# Designing a minibinder for a RelE/ParE family toxin

The target is a bacterial RelE/ParE family toxin from a type II toxin-antitoxin system: MKIRILSLAVGDLEAGRDFYERQQPNLGVYFLDTLFSDIEALLLHAGVHAQFFGYFRALSKRFPYAIYYKFNGDDIEIWRVLDCRQNPKRTATALRG

The starting design is a minibinder of 67 residues: MVITVDGVRVLVVPRGPRASPEEFTAEELAEIRAEARRLLDEQGLSLRLRYPSRDRPVWLLIIPRAQ

A model of the two together, with the target as the first chain:
Amino acid sequence: MKIRILSLAVGDLEAGRDFYERQQPNLGVYFLDTLFSDIEALLLHAGVHAQFFGYFRALSKRFPYAIYYKFNGDDIEIWRVLDCRQNPKRTATALRG
Amino acid sequence: MVITVDGVRVLVVPRGPRASPEEFTAEELAEIRAEARRLLDEQGLSLRLRYPSRDRPVWLLIIPRAQ
């Protein structure tokens, strides 16, 4: 089983990194480290999370972010990494695209 | 930090509570590039934790090309 982070999710992570780095030096790096650790933990816990909009949703340990993923065979595909505080309608739109 | 290996961009992020912007040595950078190359060769992987030196772990993330 292996993890693949799709291009939209990479963009989400970079946007989150930029947002937090503007608030405080090195906070964007800490955000990425935390989110990568949360994503890596899916190797142990994938499939136990509730589903939203047709995706499994795992919550970040330390940031208000949700990781949306699917299985593709034995692979875990990370589709989006979205701020939990955004409107649910915007979340649904992001997951369709 | 973003590096390019064989035309592919790779995001390099320090790991851990002491993830600081300290400069990597030339030998650490060479090891980072070697590990990034291995990650590219392992098809289907896009995220990997690596240790370019004993005390400096990094995440390596392959940035997909635009389609």
């Amino acid at each position: 089983m292996k993890i693949r982070i799709l291009s939209l999710a990479v963009g989400d992570l970079e946007a989150g990194r930029d947002f937090y780095e503007r608030q405080q030096p090195n906070l964007g790096v800490y955000f990425l480290d935390t989110l990568f650790s949360d994503i890596e933990a899916l190797l142990l816990h994938a499939g136990v999370h509730a589903q939203f909009f047709g995706y499994f949703r795992a919550l970040s340990k330390r940031f208000p972010y949700a990781i949306y993923y699917k299985f593709n065979g034995d692979d875990i595909e990370i589709w989006r990494v979205l701020d939990c505080r955004q409107n649910p309608k915007r979340t649904a739109t992001a997951l369709r695209g | 930090m973003v590096i390019t290996v064989d035309g592919v961009r790779v995001l390099v992020v320090p790991r851990g509570p002491r993830a600081s912007p300290e400069e990597f040595t030339a030998e650490e950078l060479a090891e980072i590039r070697a590990e990034a190359r291995r990650l590219l060769d392992e098809q289907g992987l896009s995220l990997r934790l690596r240790y370019p030196s004993r005390d400096r772990p990094v995440w390596l993330l392959i940035i997909p090309r635009a389609q």

The target site combines a strand running from K2 to I5, a loop containing N26, and helical surfaces where nonpolar V10, L32, F36 and I39 lie among acidic E14, D33 and E40. All structures and binding outcomes here are computed, not measured.

Each variant makes replacements in the current lead, the best binder so far, which is initially the starting design.

## The binder's strands and neighboring loops

Does the variant with R15I and L47S gain or lose affinity?

Result: It is predicted to lose a great deal, and no reliable complex emerges. Loop residue R15 only grazes the target, whereas L47, on the third strand, rests against target I5 and F36. Losing that nonpolar contact is a plausible cause, though neither replacement is tested alone.

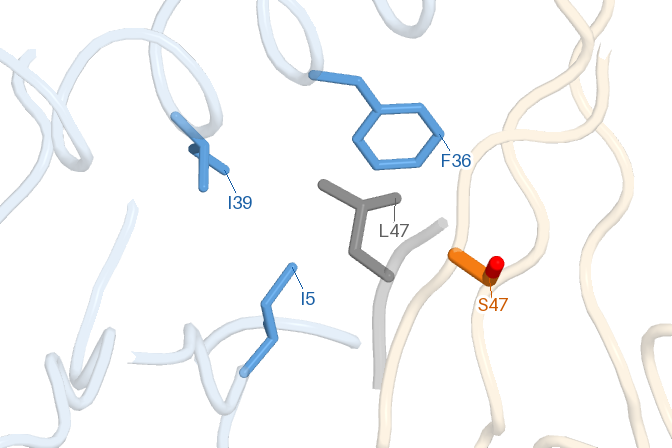
L47S is overlaid on the earlier pose near target I5, F36 and I39, with the old side chain gray, the new one orange and target residues blue. Each close-up shows one of several predicted models, with close polar atoms joined by dashes; only those that persist from model to model count as bonds in the text.

Are R15K and L45F any cause for concern?

Result: No, they should enhance predicted binding, and this variant becomes the current lead. K15 forms a salt bridge with target D33 and a hydrogen bond to S37, both of which arginine only brushes. Loop residue F45 lies against target K2, as leucine does. The new polar contacts may help, but the credit cannot be divided.

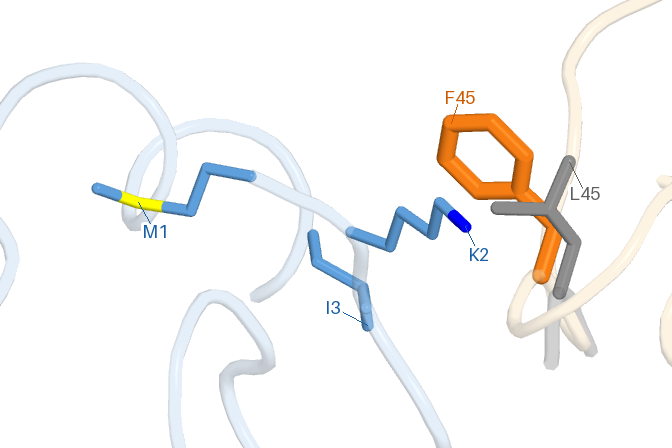
L45F is shown with target M1, K2 and I3.

Will the variant with R9M, L47V and L61D bind better or worse?

Result: Far worse, by prediction, with no dependable placement. Among these strand positions, R9 has no steady contact, while both leucines meet target I5 and F36, and L61 also meets V10. Placing charged aspartate against that nonpolar patch is probably costly, and shortening L47 may contribute.

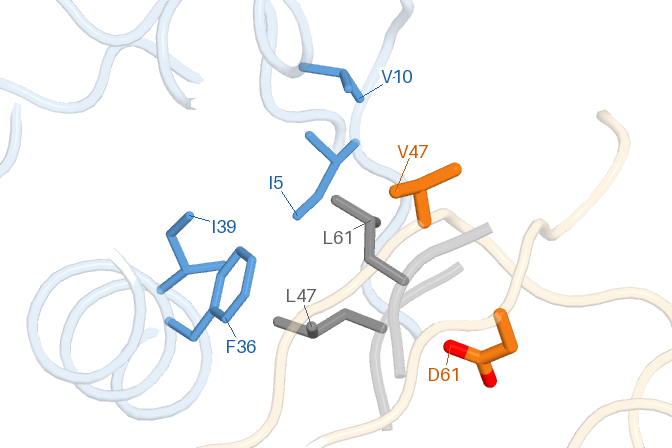
L61D and L47V are overlaid on the earlier pose near target I5, V10, F36 and I39.

Is binding preserved, improved or reduced following S46L?

Result: Predicted binding is greatly improved, making this the current lead. In this loop, serine touches target R4 and hydrogen-bonds to the I5 backbone. Leucine keeps a backbone bond to target I3 but nestles against I5, F36 and I39, suggesting a gain from burying nonpolar surface.

Elsewhere, binder R9 gains a salt bridge to target E14 and binder L11 reaches target F36, while K15 loses both of its polar bonds.

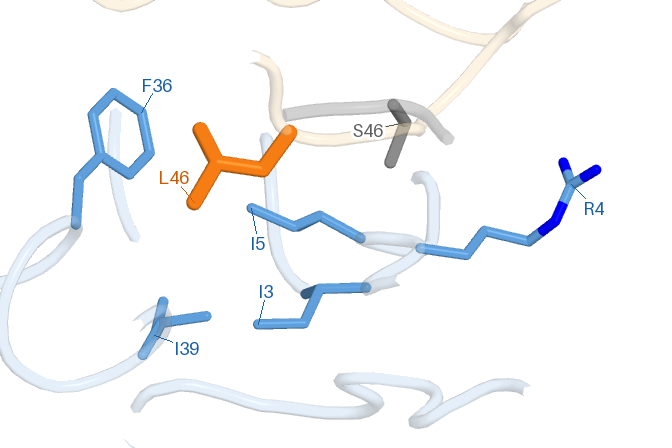
S46L is shown with target I3, R4, I5, F36 and I39.

## Across the target's helices

Would you keep or drop the variant with V13D and F45R?

Result: Drop it; predicted binding suffers badly, with no credible complex. V13, on the second strand, contacts target L32, D33 and F36, while F45 lies against target K2 and R4. Each replacement probably sacrifices packing and brings like charges together, so either could be responsible.

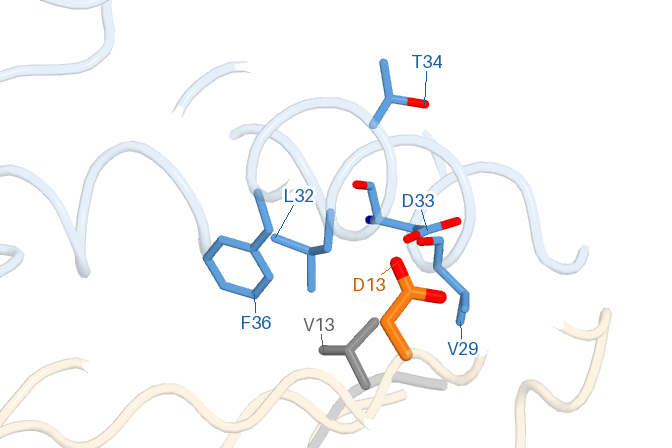
V13D is overlaid on the earlier pose near target L32, D33 and F36.

Does W59V reduce affinity for the target?

Result: Yes, predicted affinity falls sharply, and the binder's placement becomes uncertain. W59, on the fourth strand, hydrogen-bonds to target D33 and covers F36, S37 and E40. Valine's side chain cannot donate that bond and is probably too small to span the surface.

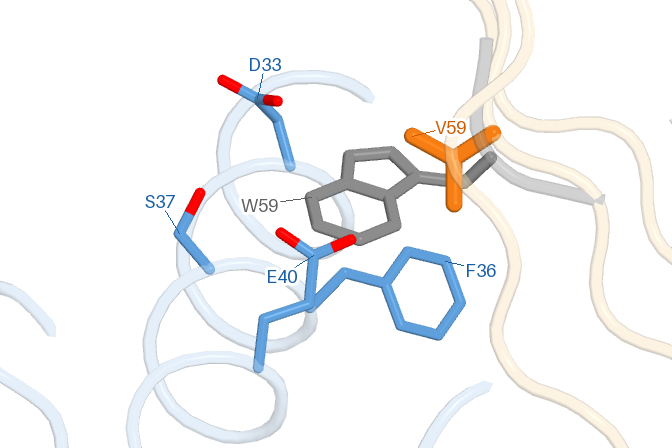
W59V is shown with target D33, F36, S37 and E40.

Do F45W and W59F bring a gain or a loss of affinity?

Result: A large predicted loss, with no trustworthy pose. Phenylalanine keeps position 59 aromatic but lacks the ring NH that can bond to target D33. That may be the cause, although the bulkier W45 could also fit poorly beside target K2 and R4.

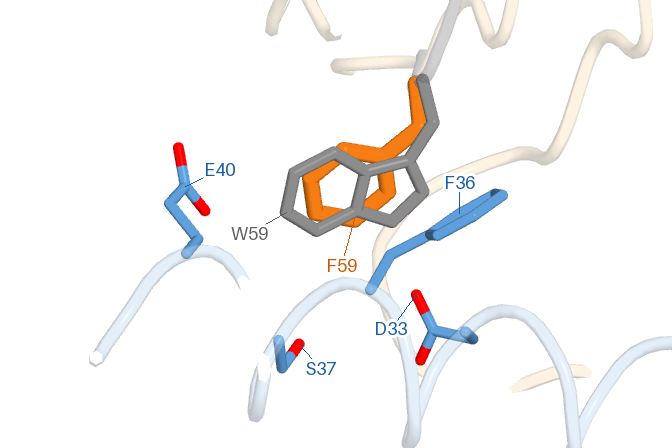
W59F is shown with target D33, F36, S37 and E40.

Are P14R, L61W and Q67T any cause for concern?

Result: Yes, binding is predicted to worsen greatly, and no reliable complex forms. In the current lead, strand residues P14 and L61 touch target V29 and V10 respectively, while terminal Q67 has no steady partner. Added charge or bulk may disturb those small nonpolar contacts.

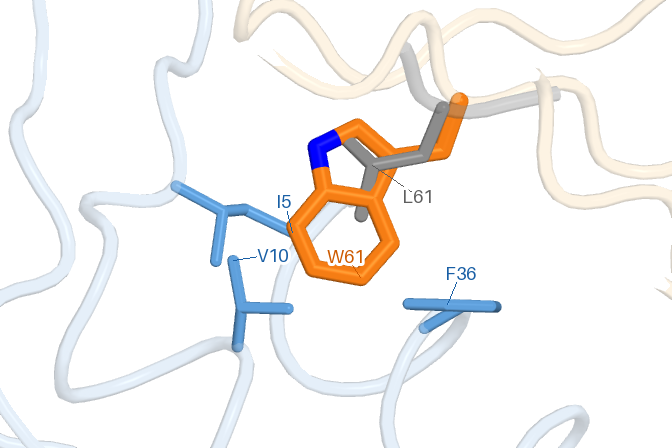
L61W is shown with target I5, V10 and F36.

Will the variant with R9H and W59Y bind better or worse?

Result: It is expected to bind far worse and cannot be placed with confidence. Histidine, shorter and mostly neutral, is unlikely to preserve the salt bridge to target E14. Tyrosine can donate a hydrogen bond, but perhaps not with the geometry tryptophan offers target D33. The two effects cannot be separated.

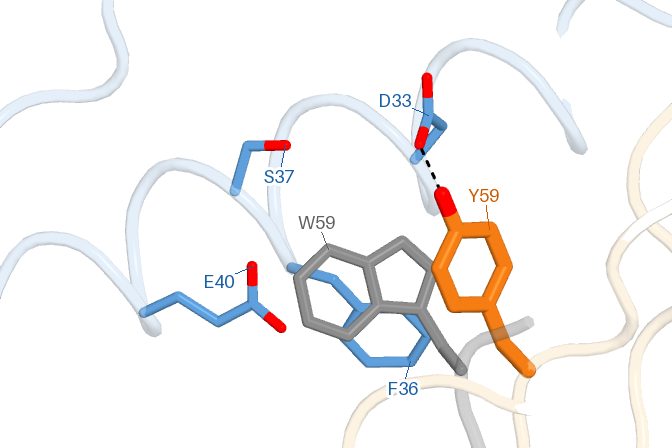
W59Y is shown with target D33, F36, S37 and E40.

## The binder's loops around the site

Is binding preserved, improved or reduced following F45L and L46R?

Result: Predicted binding is greatly reduced. Position 45 keeps its contact with target K2 but loses R4. R46 gives up target I5, F36 and I39 and the backbone bond to I3, ending up near target R4, which probably repels it. Binder L47 and L61 regain nonpolar contacts, apparently without compensating.

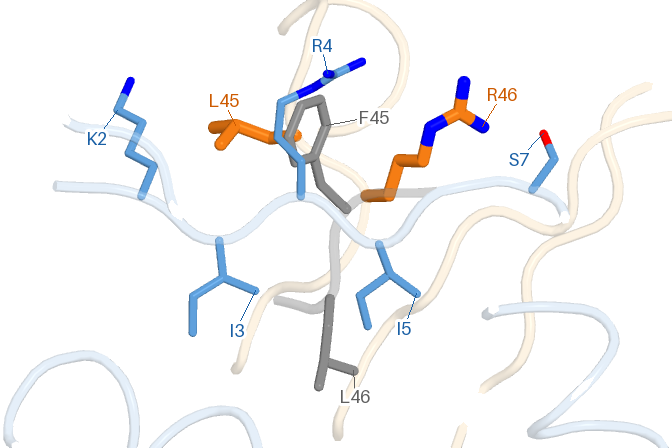
L46R and F45L are shown near target K2, R4 and I5, with the old binder overlaid on the new pose.

Would you keep or drop the variant with P17A, S20L and Y51L?

Result: Keep it; predicted binding improves, and all three loop replacements enter the current lead. P17 has no steady contact, but A17 touches target D33 and bonds to it through the backbone, plausibly using the NH that proline lacks. L20 turns a glancing contact with target N26 into a backbone hydrogen bond, and binder R18 adds another. Position 51 has no steady partner before or after. No single replacement can claim the gain.

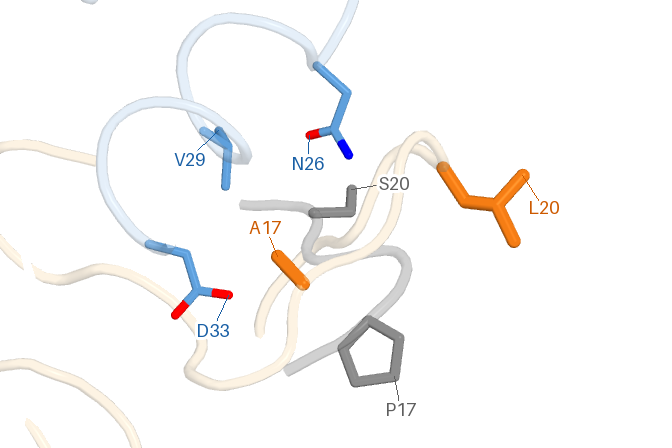
P17A and S20L are shown with target N26, V29 and D33.

Does G16L reduce affinity for the target?

Result: Yes, predicted affinity falls. Leucine keeps glycine's backbone bond to target D33 and adds packing against V29, Y30 and D33, but binder A17 loses its hold on D33. The loop may need glycine's flexibility more than the extra contacts.

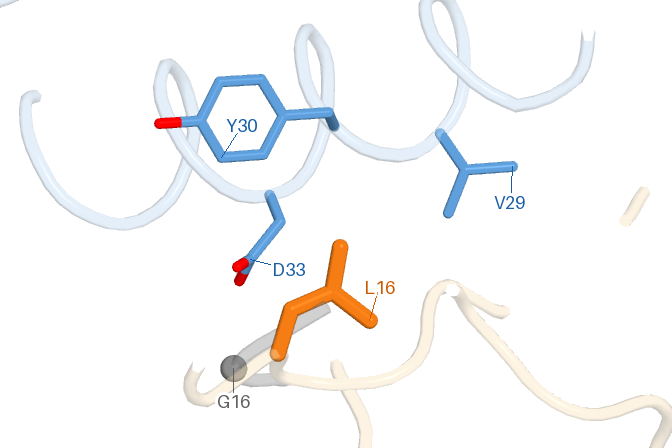
G16L is shown with target V29, Y30 and D33.

Does the K15Y variant gain or lose affinity?

Result: Neither; predicted affinity is about the same, and the current lead keeps K15. Lysine now only skims target D33, and tyrosine merely brushes D33 and S37, so little seems to be at stake.

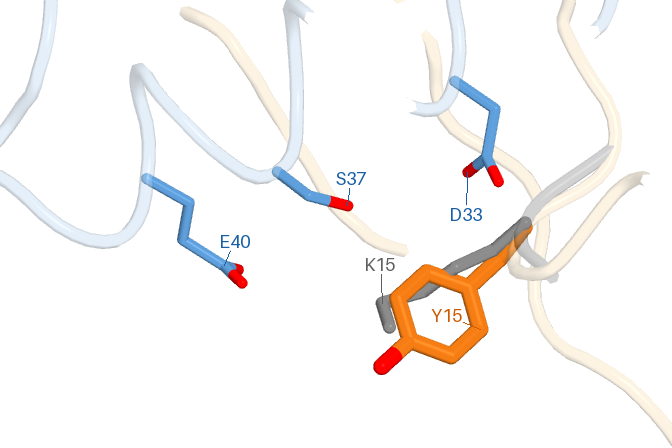
K15Y is shown with target D33, S37 and E40.

Are G44S and L46I any cause for concern?

Result: Yes, binding is predicted to worsen greatly. S44 keeps glycine's backbone bond to target I5 and adds contacts there. I46 still touches target I5 and F36 but loses I39 and the backbone bond to I3. Isoleucine branches closer to the backbone than leucine and may fit poorly, although losing glycine could also matter.

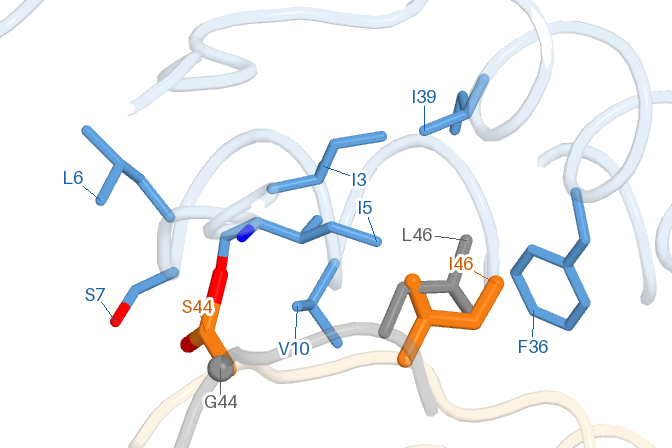
L46I and G44S are shown with target I3, I5, F36 and I39.

Will the L20A variant bind better or worse?

Result: About equally, by prediction, so L20 stays. Both residues bond to target N26 through the backbone, suggesting that leucine's larger side chain adds little.

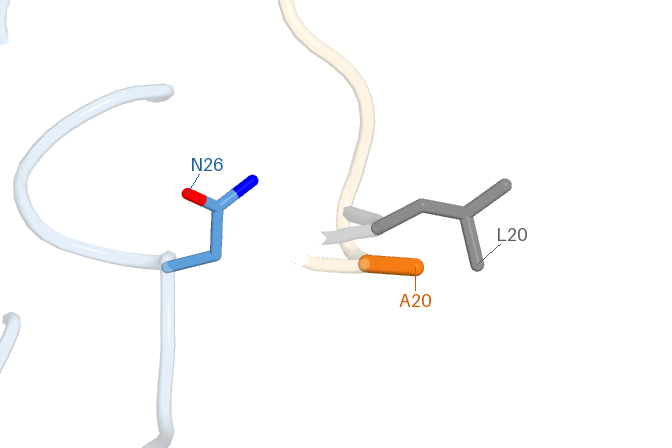
L20A is shown with target N26.

Is binding preserved, improved or reduced following L46R alone?

Result: Predicted binding is greatly reduced. Leucine's contacts with target I3, I5, F36 and I39 vanish, and arginine finds no steady partner. With F45 intact, the loss traces to position 46, where a charged side chain seems unsuited to the nonpolar patch.

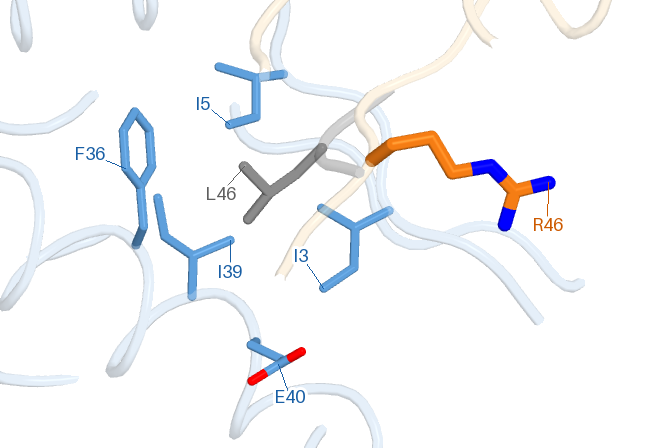
L46R is shown with target I3, I5, F36 and I39.

Would you keep or drop the variant with R9Y, P64S and R65Y?

Result: Drop it; predicted binding suffers badly. The R9 salt bridge to target E14 disappears. In the binder's tail, so do the R65 backbone bond to target S7 and the faint contacts of P64. None of the new residues engages steadily, so the lost polar bonds are a likely, though unisolated, cause.

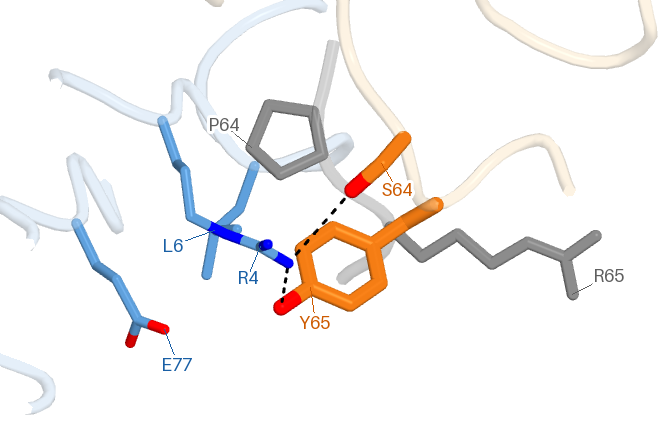
R65Y and P64S are shown near target R4, L6 and E77, with the old binder overlaid on the new pose.

Do P21Y and L46K reduce affinity for the target?

Result: Yes, predicted affinity drops steeply, leaving no dependable pose. Loop residue P21 only grazes target N26, whereas L46 sits against target I5, F36 and I39. Lysine is the likelier cause, given the outcome with arginine, but P21Y may contribute.

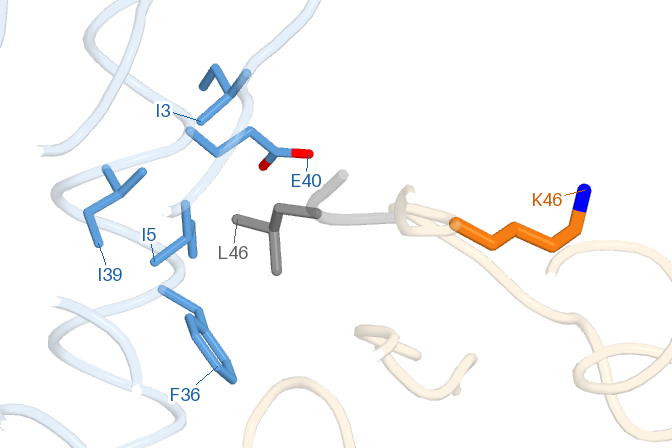
L46K is overlaid on the earlier pose near target I5, F36 and I39.

Does the variant with K15H and A19T gain or lose affinity?

Result: It is predicted to lose affinity. H15 turns a faint contact with target D33 into a hydrogen bond, while T19 loses alanine's light touch on target P25 and N26. Binder R18 and L20 also lose their backbone bonds to N26, suggesting a loop shift that outweighs the new bond.

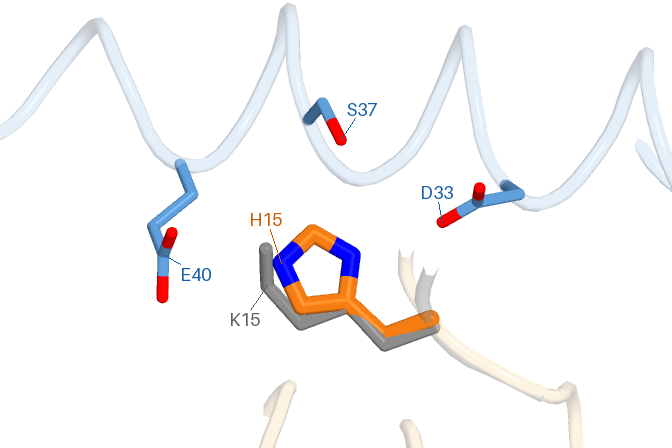
K15H is shown with target D33, S37 and E40.

## The whole interface

The best design carries R15K, P17A, S20L, L45F, S46L and Y51L. It has a confidently modelled interface and is predicted to bind far better than the start.

Its sequence is: MVITVDGVRVLVVPKGARALPEEFTAEELAEIRAEARRLLDEQGFLLRLRLPSRDRPVWLLIIPRAQ

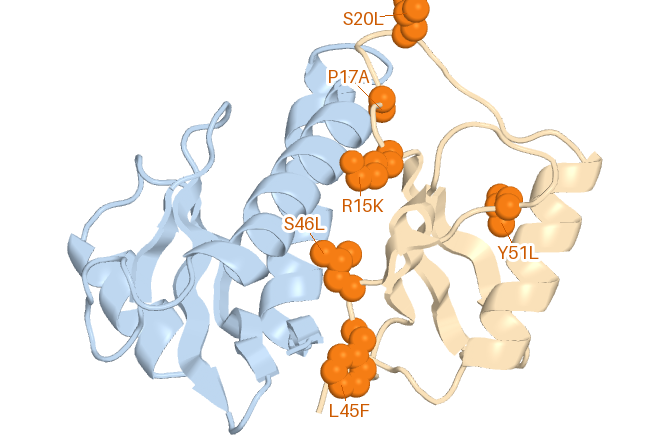
The final complex shows the target in pale blue and the binder in pale orange, with side chains that differ from the start as orange spheres.

The predictions most clearly favor leucine at binder position 46, against target I5, F36 and I39, and tryptophan at 59, covering target F36 while bonding to D33. Evidence from combined replacements also supports nonpolar V13 and L61 against the target's helices, F45 beside target K2 and R4, and arginine at 9 to pair with target E14.

In the binder loop from 16 to 20, the predictions favor backbone bonds to target D33 and N26, with glycine at 16 and possibly alanine at 17. Positions 15 and 20 tolerate some variation. The changes to avoid are charges on the nonpolar patch, like charges facing each other, smaller residues at 59, and new contacts that come at the expense of existing backbone bonds.